Editing an antibody Fv against a Streptomyces HEAT repeat protein

The target was a HEAT repeat domain-containing protein from Streptomyces, possibly a single domain of it. The site covered the helices toward its C-terminal end and the tail that follows them.

Target sequence: MTSNAGTEPRTDRTGPDRSASMRDAVSDSWSVRAAAGRRLAADAEVPEVAVVLGRLLLDAHNTFVTRETAEALLLRGDVPGLRLVLAALATADAQSGDQIQSAILNVCEQSREDIERLSELAAALVPDRDAGVREEARGLLGPGR

Starting Fv: VH: QVQLQESGAEVMKPGASVKISCKATGYTSKHSATEWMKQRPGGGLEYIGEIYADIGFTYYNEKFKGKATFTADTSSNTAYMQLSSLTSEDSAVYYCARISLLYGYWGQGTTLTVSS VL: DIELTQSPATLSVTPGDSVSLSCRASQSVHLSLHWYQQKSHEPPRLLIKYASQLLSGIPSRFSGSGSGTDFTLSINSVETEDFGMYFCGQTKGGSKTFGGGTKLEIK

Modelled complex:
């Protein structure tokens, strides 16, 4: 069972980077999982990557992984990144939820321009099909802002 | 500078309906919502709901479903709240607010008195 | 329904005193707790968003702390313009509720 058949067609440069990050996302080391979250955020629109990012946002063992993954997704500055963060926030326990909201404040609410972008992104998610995402998006838009 | 001007005070009989307006002047973000709040004398604030006029989306707090109805006229930059089947429990000051980028903009409040 | 309980209902102080106002949530609202000031016959004014972020133009004597269920608004060296009503409000998950308020009045 040691055949090397089929080694020719694949390129290693793009595939190994994502594949390595996907493996790192289940490492026993929280720092390795956090680094994977940061790297995988760029591929948030890939369905299998989005599933892994959702798990890292709700990391069972260390909310630093939660925080780093959320910040990386938010730094994308787009609706797909924010949507994953809000979907996770909708089901987060107290500690994970605190870290996710801190990430939003740190990345998205440090300047007038940040707040303006956040408002636009959140408004796009108000009609989202998922109830949790809708409710969290409305929460970000808050009264008397 | 943005200002929100609400319609004037209303004195209504039980069972009637009333429509409160909230006109924004000055620059407003096209993505901002108009939110509505109720405050009875000596009481805290109650959130009624919100309308996103640019996308036609409304949300009502469950307590106010059937009581409040939101509409908007984007050409005049005016949001409306209709309160139906008025009772004395509806006597309050009603505020509109626009969600904005850095600061909230609040109307001056509309006092509604429902008396027999 | 997330209930916010403010205490005390009334604080009577002399200008220059430092005070703390409490807001307790019936379940975690994470950081989505905001503080408002309301003077007589005026709409509320947002002072602090997300537990601790002071809005531009609000004096630095105001500060906020807390997360989850227990939140505090602190005023160092109360000034005469600070008297009025203070409300907490939460926006977790589209739920939007307010506390009953704390009246800050001159002793």
């Amino acid at each position: 069972m040691t055949s090397n058949a089929g080694t020719e067609p694949r390129t290693d440069r793009t595939g190994p980077d994502r594949s390595a990050s996907m493996r790192d996302a289940v490492s026993d080391s929280w720092s390795v999982r956090a680094a994977a979250g940061r790297r995988l955020a760029a591929d948030a629109e890939v369905p299998e990557v989005a599933v892994v990012l959702g798990r890292l946002l709700l990391d069972a063992h260390n909310t630093f992984v939660t925080r780093e993954t959320a910040e990386a997704l938010l730094l994308r500055g787009d609706v797909p990144g924010l949507r994953l963060v809000l979907a996770a926030l909708a089901t987060a326990d107290a500690q994970s939820g605190d870290q996710i909201q801190s990430a939003i404040l740190n990345v998205c609410e440090q300047s007038r321009e940040d707040i303006e972008r956040l408002s636009e992104l959140a408004a796009a998610l108000v009609p989202d099909r998922d109830a949790g995402v809708r409710e969290e998006a409305r929460g970000l838009l808050g009264p008397g802002r | 500078q943005v200002q929100l001007q609400e319609s004037g005070a209303e004195v209504m009989k039980p069972g009637a309906s009333v429509k409160i307006s909230c006109k924004a002047t000055g620059y407003t973000s096209k993505h901002s919502a108009t939110e509505w709040m109720k405050q009875r004398p000596g009481g805290g604030l109650e959130y009624i709901g919100e309308i996103y006029a640019d996308i036609g989306f409304t949300y009502y707090n469950e307590k106010f479903k059937g009581k409040a109805t939101f509409t908007a006229d984007t050409s005049s930059n005016t949001a409306y709240m209709q309160l139906s089947s008025l009772t004395s429990e509806d006597s309050a000051v009603y505020y509109c607010a626009r969600i904005s980028l850095l600061y909230g903009y609040w109307g001056q409040g509309t006092t509604l008195t429902v008396s027999s | 329904d997330i209930e916010l309980t403010q205490s005390p209902a009334t604080l009577s102080v002399t200008p220059g005193d430092s005070v703390s106002l409490s807001c307790r949530a019936s379940q975690s609202v994470h950081l989505s707790l905001h503080w408002y000031q309301q003077k007589s016959h005026e709409p509320p004014r947002l002072l602090i968003k997300y537990a601790s972020q002071l809005l531009s133009g609000i004096p630095s004597r105001f500060s906020g702390s807390g997360s989850g269920t227990d939140f505090t608004l602190s005023i160092n060296s109360v000034e005469t313009e600070d008297f009025g009503m203070y409300f907490c409000g939460q926006t977790k998950g589209g739920s939007k509720t307010f506390g009953g308020g704390t009246k800050l009045e001159i002793k």

All structures and outcomes here were computed, and none came from an experiment. Numbering is sequential along each chain. Binder residues carry a VH or VL label, and each round was compared with the working design, meaning the best one so far.

Round 1 changed VH tyrosine 103, which only grazed target Arg145, to aspartate. The result was a better predicted binder and became the working design. The aspartate lay at the fringe of target Gly144 and Arg145, while VL Thr91 lost a hydrogen bond to the target backbone. A negative charge near the arginine may have helped, although no salt bridge appeared.

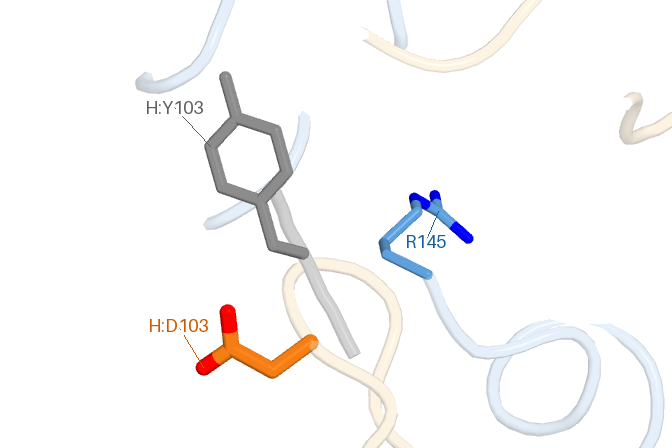
VH tyrosine 103 (gray) to aspartate (orange), with target Arg145 (blue). These views use one predicted model apiece and draw its polar contacts as dashes; the text follows the consensus of the predictions, so the two can differ.

Round 2 changed VL leucine 31 to phenylalanine and VL glycine 93 to tyrosine. The leucine had contacted target Gln101 and Ser102, and the glycine had skimmed Glu135 and Glu136. The pair underperformed badly in silico and was dropped. No reliable pose emerged, so crowding by either ring was only a guess.

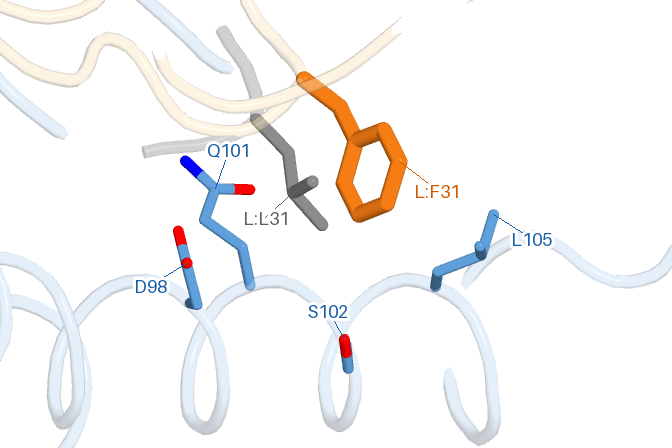
VL leucine 31 to phenylalanine, with target Asp98, Gln101, Ser102 and Leu105.

Round 3 changed VL tyrosine 50, which rested on target Leu105 and Pro143, to isoleucine. Predicted binding was about the same, so tyrosine stayed. Isoleucine merely brushed target Arg145, but VH Ile99 picked up Pro143, perhaps offsetting the lost packing.

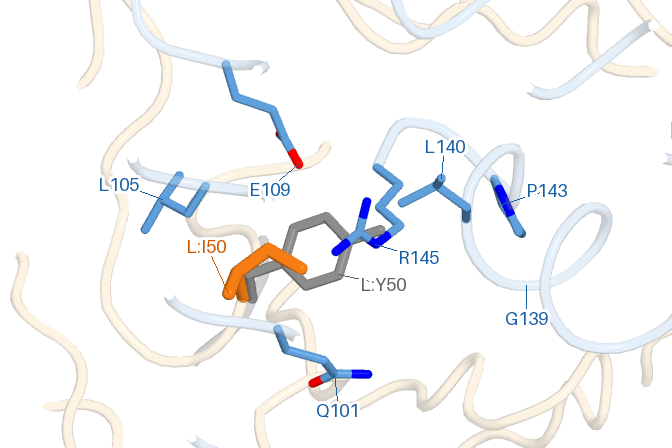
VL tyrosine 50 to isoleucine, with target residues including Leu105, Pro143 and Arg145.

Round 4 changed VH glycine 104 to tyrosine. The glycine had shared a backbone hydrogen bond with target Arg145. The edit was computed to be roughly neutral and was not kept. The ring lay against target Pro143, but VH Ile99 lost target Gly142 and VL Leu46 lost Arg145, suggesting an even trade.

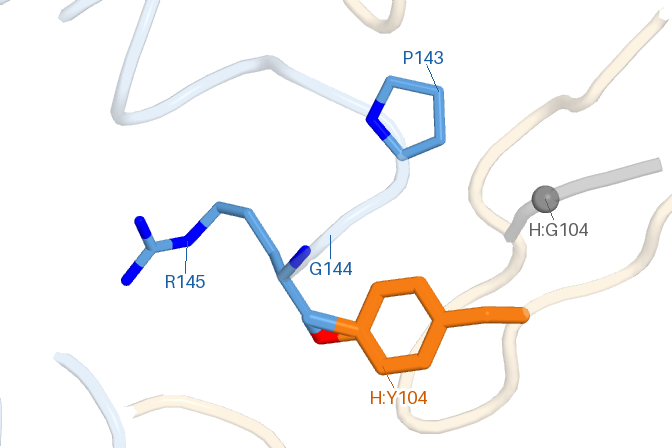
VH glycine 104 to tyrosine, with target Pro143, Gly144 and Arg145.

Round 5 changed VL serine 32 to asparagine and VL histidine 34 to aspartate. The serine had hydrogen bonded to target Gln101 through backbone and side chain, and the histidine had leaned on Pro143. This poorer predicted binder was set aside. Asparagine kept only the side-chain bond, and aspartate scarcely reached target Gly144. Either loss might have outweighed the packing gained elsewhere.

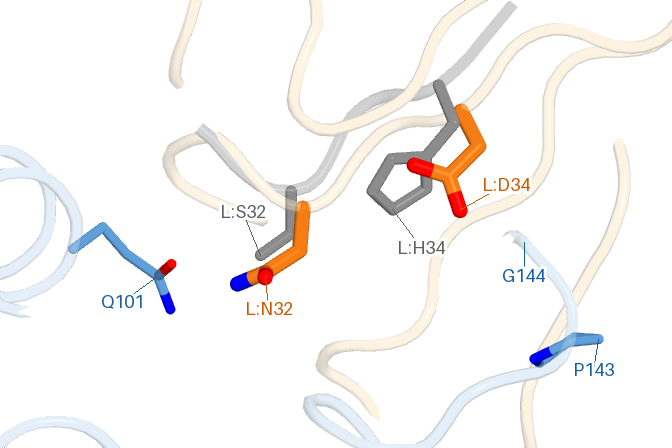
VL serine 32 to asparagine and VL histidine 34 to aspartate, with target Gln101, Pro143 and Gly144.

Round 6 changed VH serine 29 to arginine and VL lysine 49 to tryptophan. The serine had no stable contact, while the framework lysine formed a salt bridge with target Glu109 but sat near the positive Arg145. The variant outperformed the working design in silico, and both edits were carried forward. Arginine met target Glu116 and hydrogen bonded to Ser119, and tryptophan covered Leu105 and Glu109. Longer reach, added packing or relief of repulsion could have contributed, but neither edit was tested alone.

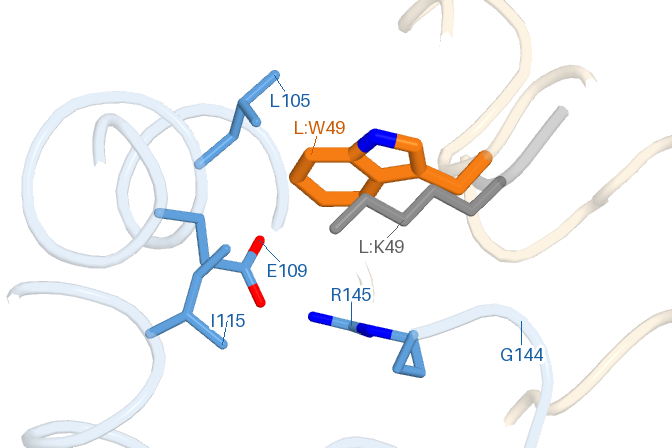
VL lysine 49 to tryptophan, with target residues including Leu105, Glu109 and Arg145.

Round 7 changed VL glycine 93, in CDR-L3 at the edge of target Glu135 and Glu136, to leucine. The variant was expected to be a far weaker binder and was discarded. It could not be placed with confidence, leaving no contacts to interpret. The loop may have needed glycine's small size or backbone freedom.

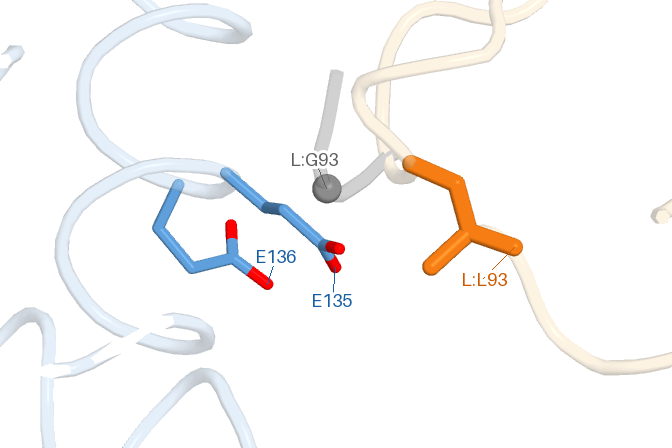
VL glycine 93 to leucine, with target Glu135 and Glu136.

Round 8 changed VL tyrosine 50 to phenylalanine and VL lysine 96 to arginine. The tyrosine had packed against target Gln101, Leu105 and Arg145, hydrogen bonding to the last, and the lysine had touched Pro143 near Arg138. The combination was computed to be unfavorable and was dropped. Phenylalanine kept the packing without the hydrogen bond, and arginine bonded to the backbone of target Arg138 while still facing its like charge. The missing hydroxyl or the bulkier cation could have been responsible.

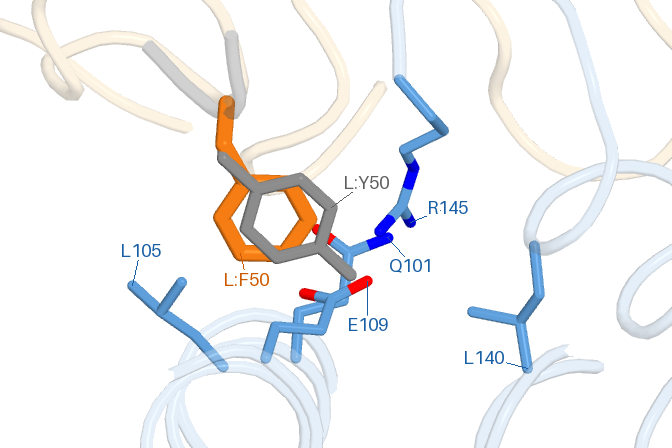
VL tyrosine 50 to phenylalanine, with target residues including Gln101, Leu105 and Arg145.

Round 9 changed VL glycine 93, still lightly touching target Glu135 and Glu136, to asparagine. This gave a much poorer predicted binder, so glycine remained. Asparagine made only glancing contact with target Glu135 and Arg138. VL His30 lost target Ala94, though VH Ser100 gained a backbone bond to Arg145. With polar and hydrophobic replacements faring alike, loop geometry seemed the likelier constraint.

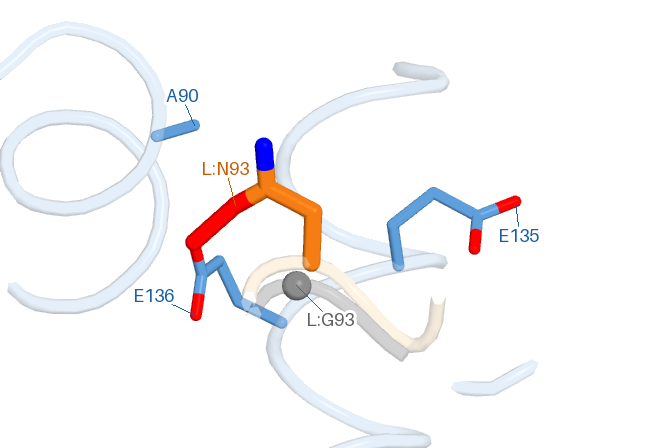
VL glycine 93 to asparagine, with target Ala90, Glu135 and Glu136.

Round 10 changed VL glycine 94 to tyrosine. The glycine's backbone had hydrogen bonded to target Glu135 and Arg138. Computed to be strongly unfavorable, the edit was rejected. There was no trustworthy pose, but a large ring plausibly did not fit so close to the helix.

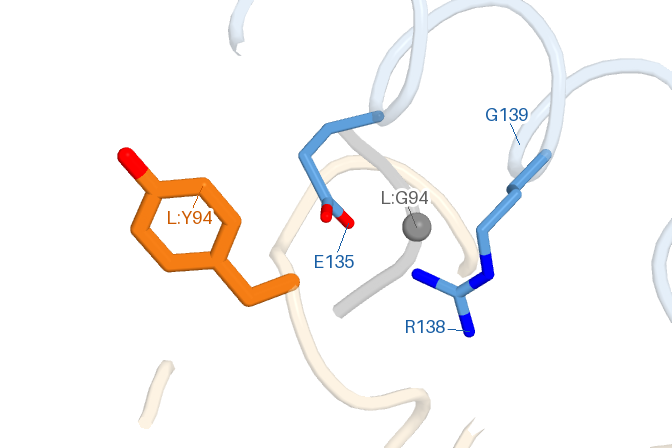
VL glycine 94 to tyrosine, with the variant overlaid on the earlier pose beside target Glu135, Arg138 and Gly139.

Round 11 changed the same VL glycine 94, with its bonds to target Glu135 and Arg138, to alanine. This was a far better predicted binder and became the working design. Alanine kept the bond to target Arg138 and packed against Glu135 instead of bonding to it. VH Ile55 gained target Ala123 and Pro127, and VH Phe57 gained Arg134, while some packing on target Ser102, Arg112 and Ile115 disappeared. A methyl group probably fitted where a ring could not, and may have helped seat CDR-H2.

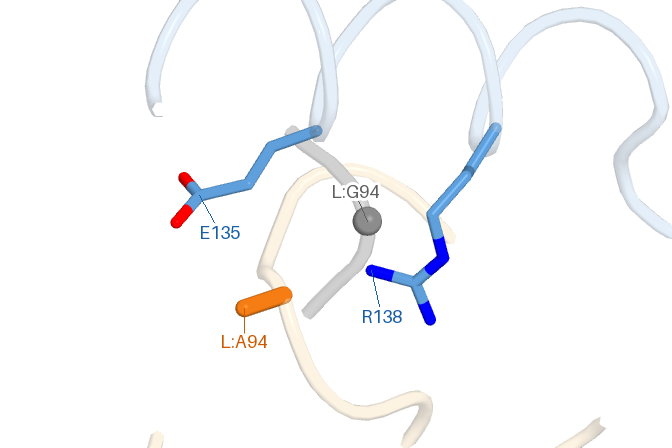
VL glycine 94 to alanine, with the old binder overlaid on the new pose beside target Glu135 and Arg138.

Round 12 changed VH leucine 101 to alanine. This CDR-H3 leucine had nestled among target Leu118, Ser119, Leu140 and Leu141, its backbone bonded to Arg145. In silico the variant underperformed by a wide margin, and leucine was retained. Alanine hardly reached target Ile115 and Arg145, and was presumably too short to fill the largely hydrophobic patch.

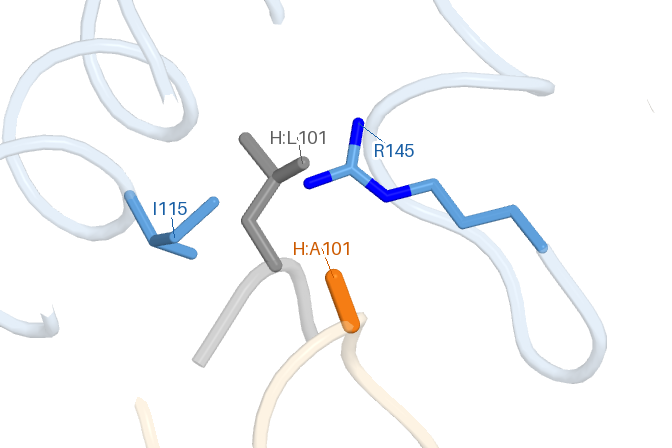
VH leucine 101 to alanine, with the old binder overlaid on the new pose beside target Ile115 and Arg145.

Round 13 changed VL leucine 31, which held target Gln101 by packing and a backbone bond, to tyrosine. A weaker binder was expected, and the edit was dropped. Tyrosine kept those contacts and added target Asp98, which also gained a hydrogen bond from VL His30. The contacts did not explain the decline.

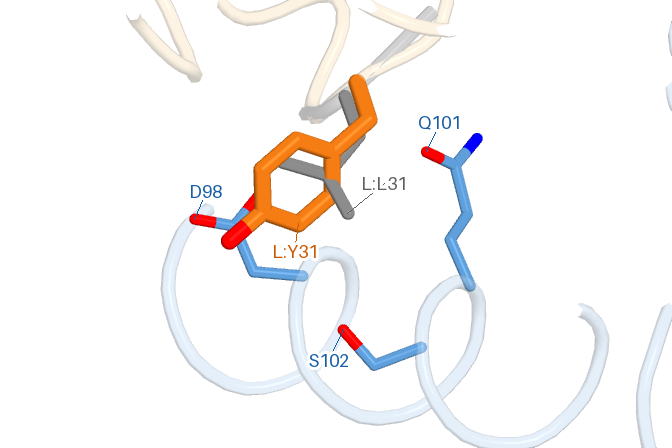
VL leucine 31 to tyrosine, with target Asp98, Gln101 and Ser102.

Round 14 changed VH histidine 31, which lay against target Glu120 and Ala123, to asparagine. The edit was computed to be very unfavorable, so histidine stayed. Asparagine retained only target Ala123, and VH Ile55 lost Ala123 and Pro127. The histidine ring may have both covered the glutamate and supported neighboring packing.

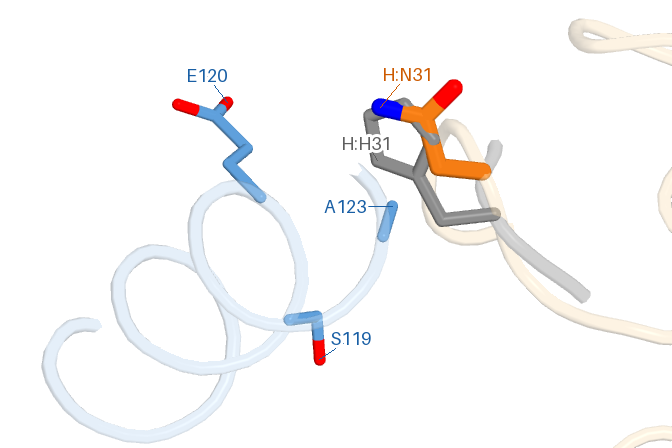
VH histidine 31 to asparagine, with target Ser119, Glu120 and Ala123.

Round 15 combined VH histidine 31 to asparagine with VL threonine 91 to lysine. The histidine had touched target Glu120 and Ala123, and the threonine Gly142. The pair made a far poorer predicted binder and was discarded. Asparagine again lost target Glu120, while lysine bonded to the backbones of Gly139 and Pro143 but approached the positive Arg145. Those bonds evidently did not rescue the histidine edit.

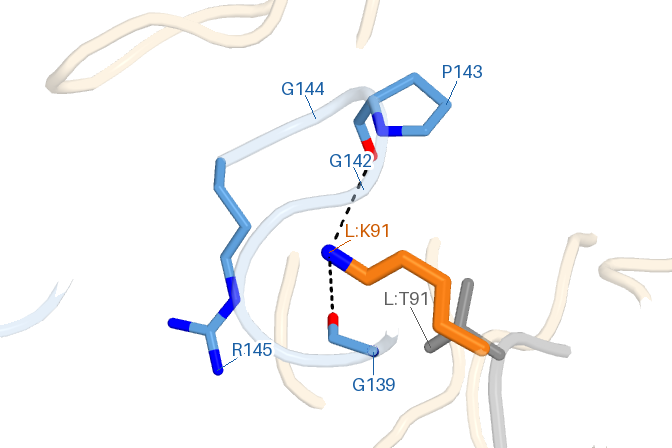
VL threonine 91 to lysine, with target residues including Gly139, Pro143 and Arg145.

Round 16 changed only VL threonine 91, which sat against target Gly142, to lysine. It heavily underperformed in silico and was not kept. Lysine contacted target Gly139 and Gly142 and bonded to the Arg138 backbone, yet VH Ile55 again lost target Ala123 and Pro127. Accommodating the long, charged side chain may have shifted the Fv.

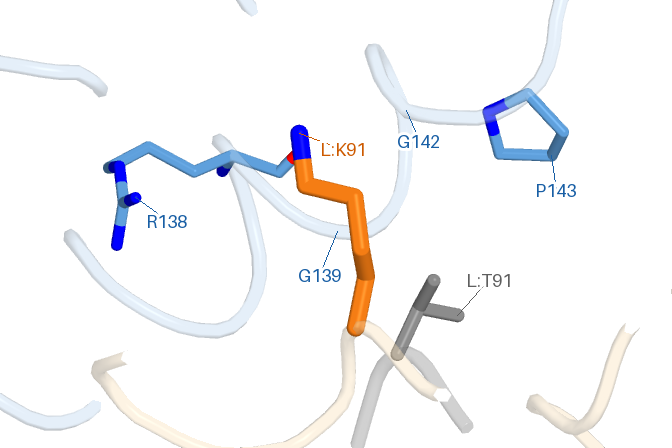
VL threonine 91 to lysine, with target Arg138, Gly139, Gly142 and Pro143.

Round 17 changed VH isoleucine 99, which spanned target Pro143 and Gly144, to valine. The variant was expected to be a weaker binder, and isoleucine stayed. Valine reached only target Gly144, so the extra carbon probably mattered for packing against the proline.

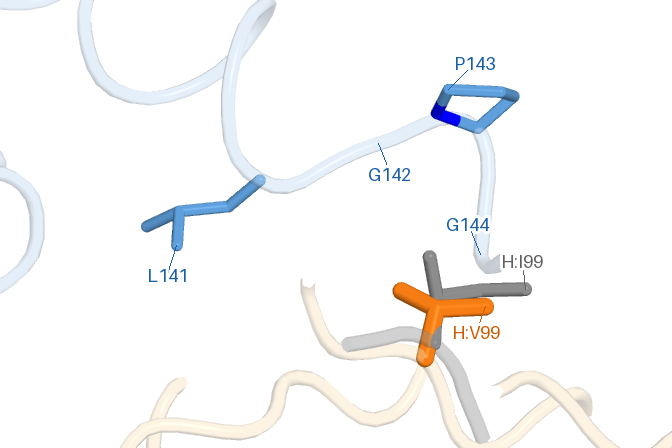
VH isoleucine 99 to valine, with target Leu141, Gly142, Pro143 and Gly144.

The best design overall came from round 11. It carried VH serine 29 to arginine, VH tyrosine 103 to aspartate, VL lysine 49 to tryptophan and VL glycine 94 to alanine. It was a far better predicted binder than the start, with a confidently modelled interface.

Final Fv: VH: QVQLQESGAEVMKPGASVKISCKATGYTRKHSATEWMKQRPGGGLEYIGEIYADIGFTYYNEKFKGKATFTADTSSNTAYMQLSSLTSEDSAVYYCARISLLDGYWGQGTTLTVSS VL: DIELTQSPATLSVTPGDSVSLSCRASQSVHLSLHWYQQKSHEPPRLLIWYASQLLSGIPSRFSGSGSGTDFTLSINSVETEDFGMYFCGQTKGASKTFGGGTKLEIK

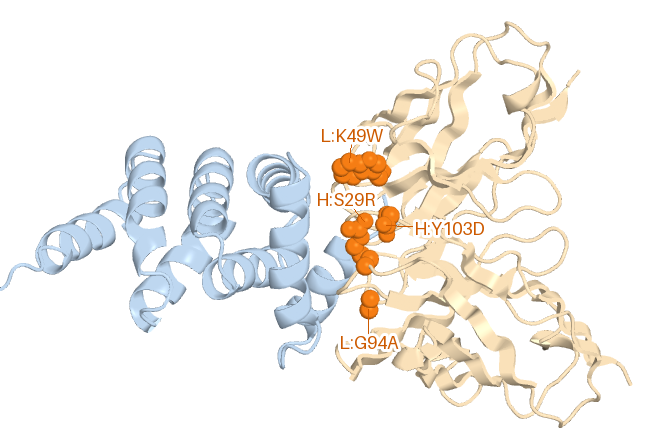
The final complex, with the target pale blue, the binder pale orange and the changed side chains as orange spheres.

On the target's helices, the predictions favored a substantial hydrophobic side chain at VH Leu101 and the ring of VH His31. In the final model, VH Tyr52, Ile55 and Phe57 covered the surface around target Val126 and Pro127, and VH Glu50 paired with target Arg138, though these positions were never varied. CDR-L1 supplied hydrogen bonds to target Gln101. Along the tail, the predictions favored the reach of VH Ile99 and an acidic residue at VH 103. VL Trp49 and VH Arg29 were supported only as a pair.

In CDR-L3 they favored small residues: threonine at VL 91, glycine at VL 93 and alanine at VL 94. They argued against bulk at those positions, an aromatic ring at VL 31, and shortening VH Ile99 or Leu101. New local contacts were a poor guide when packing elsewhere was lost.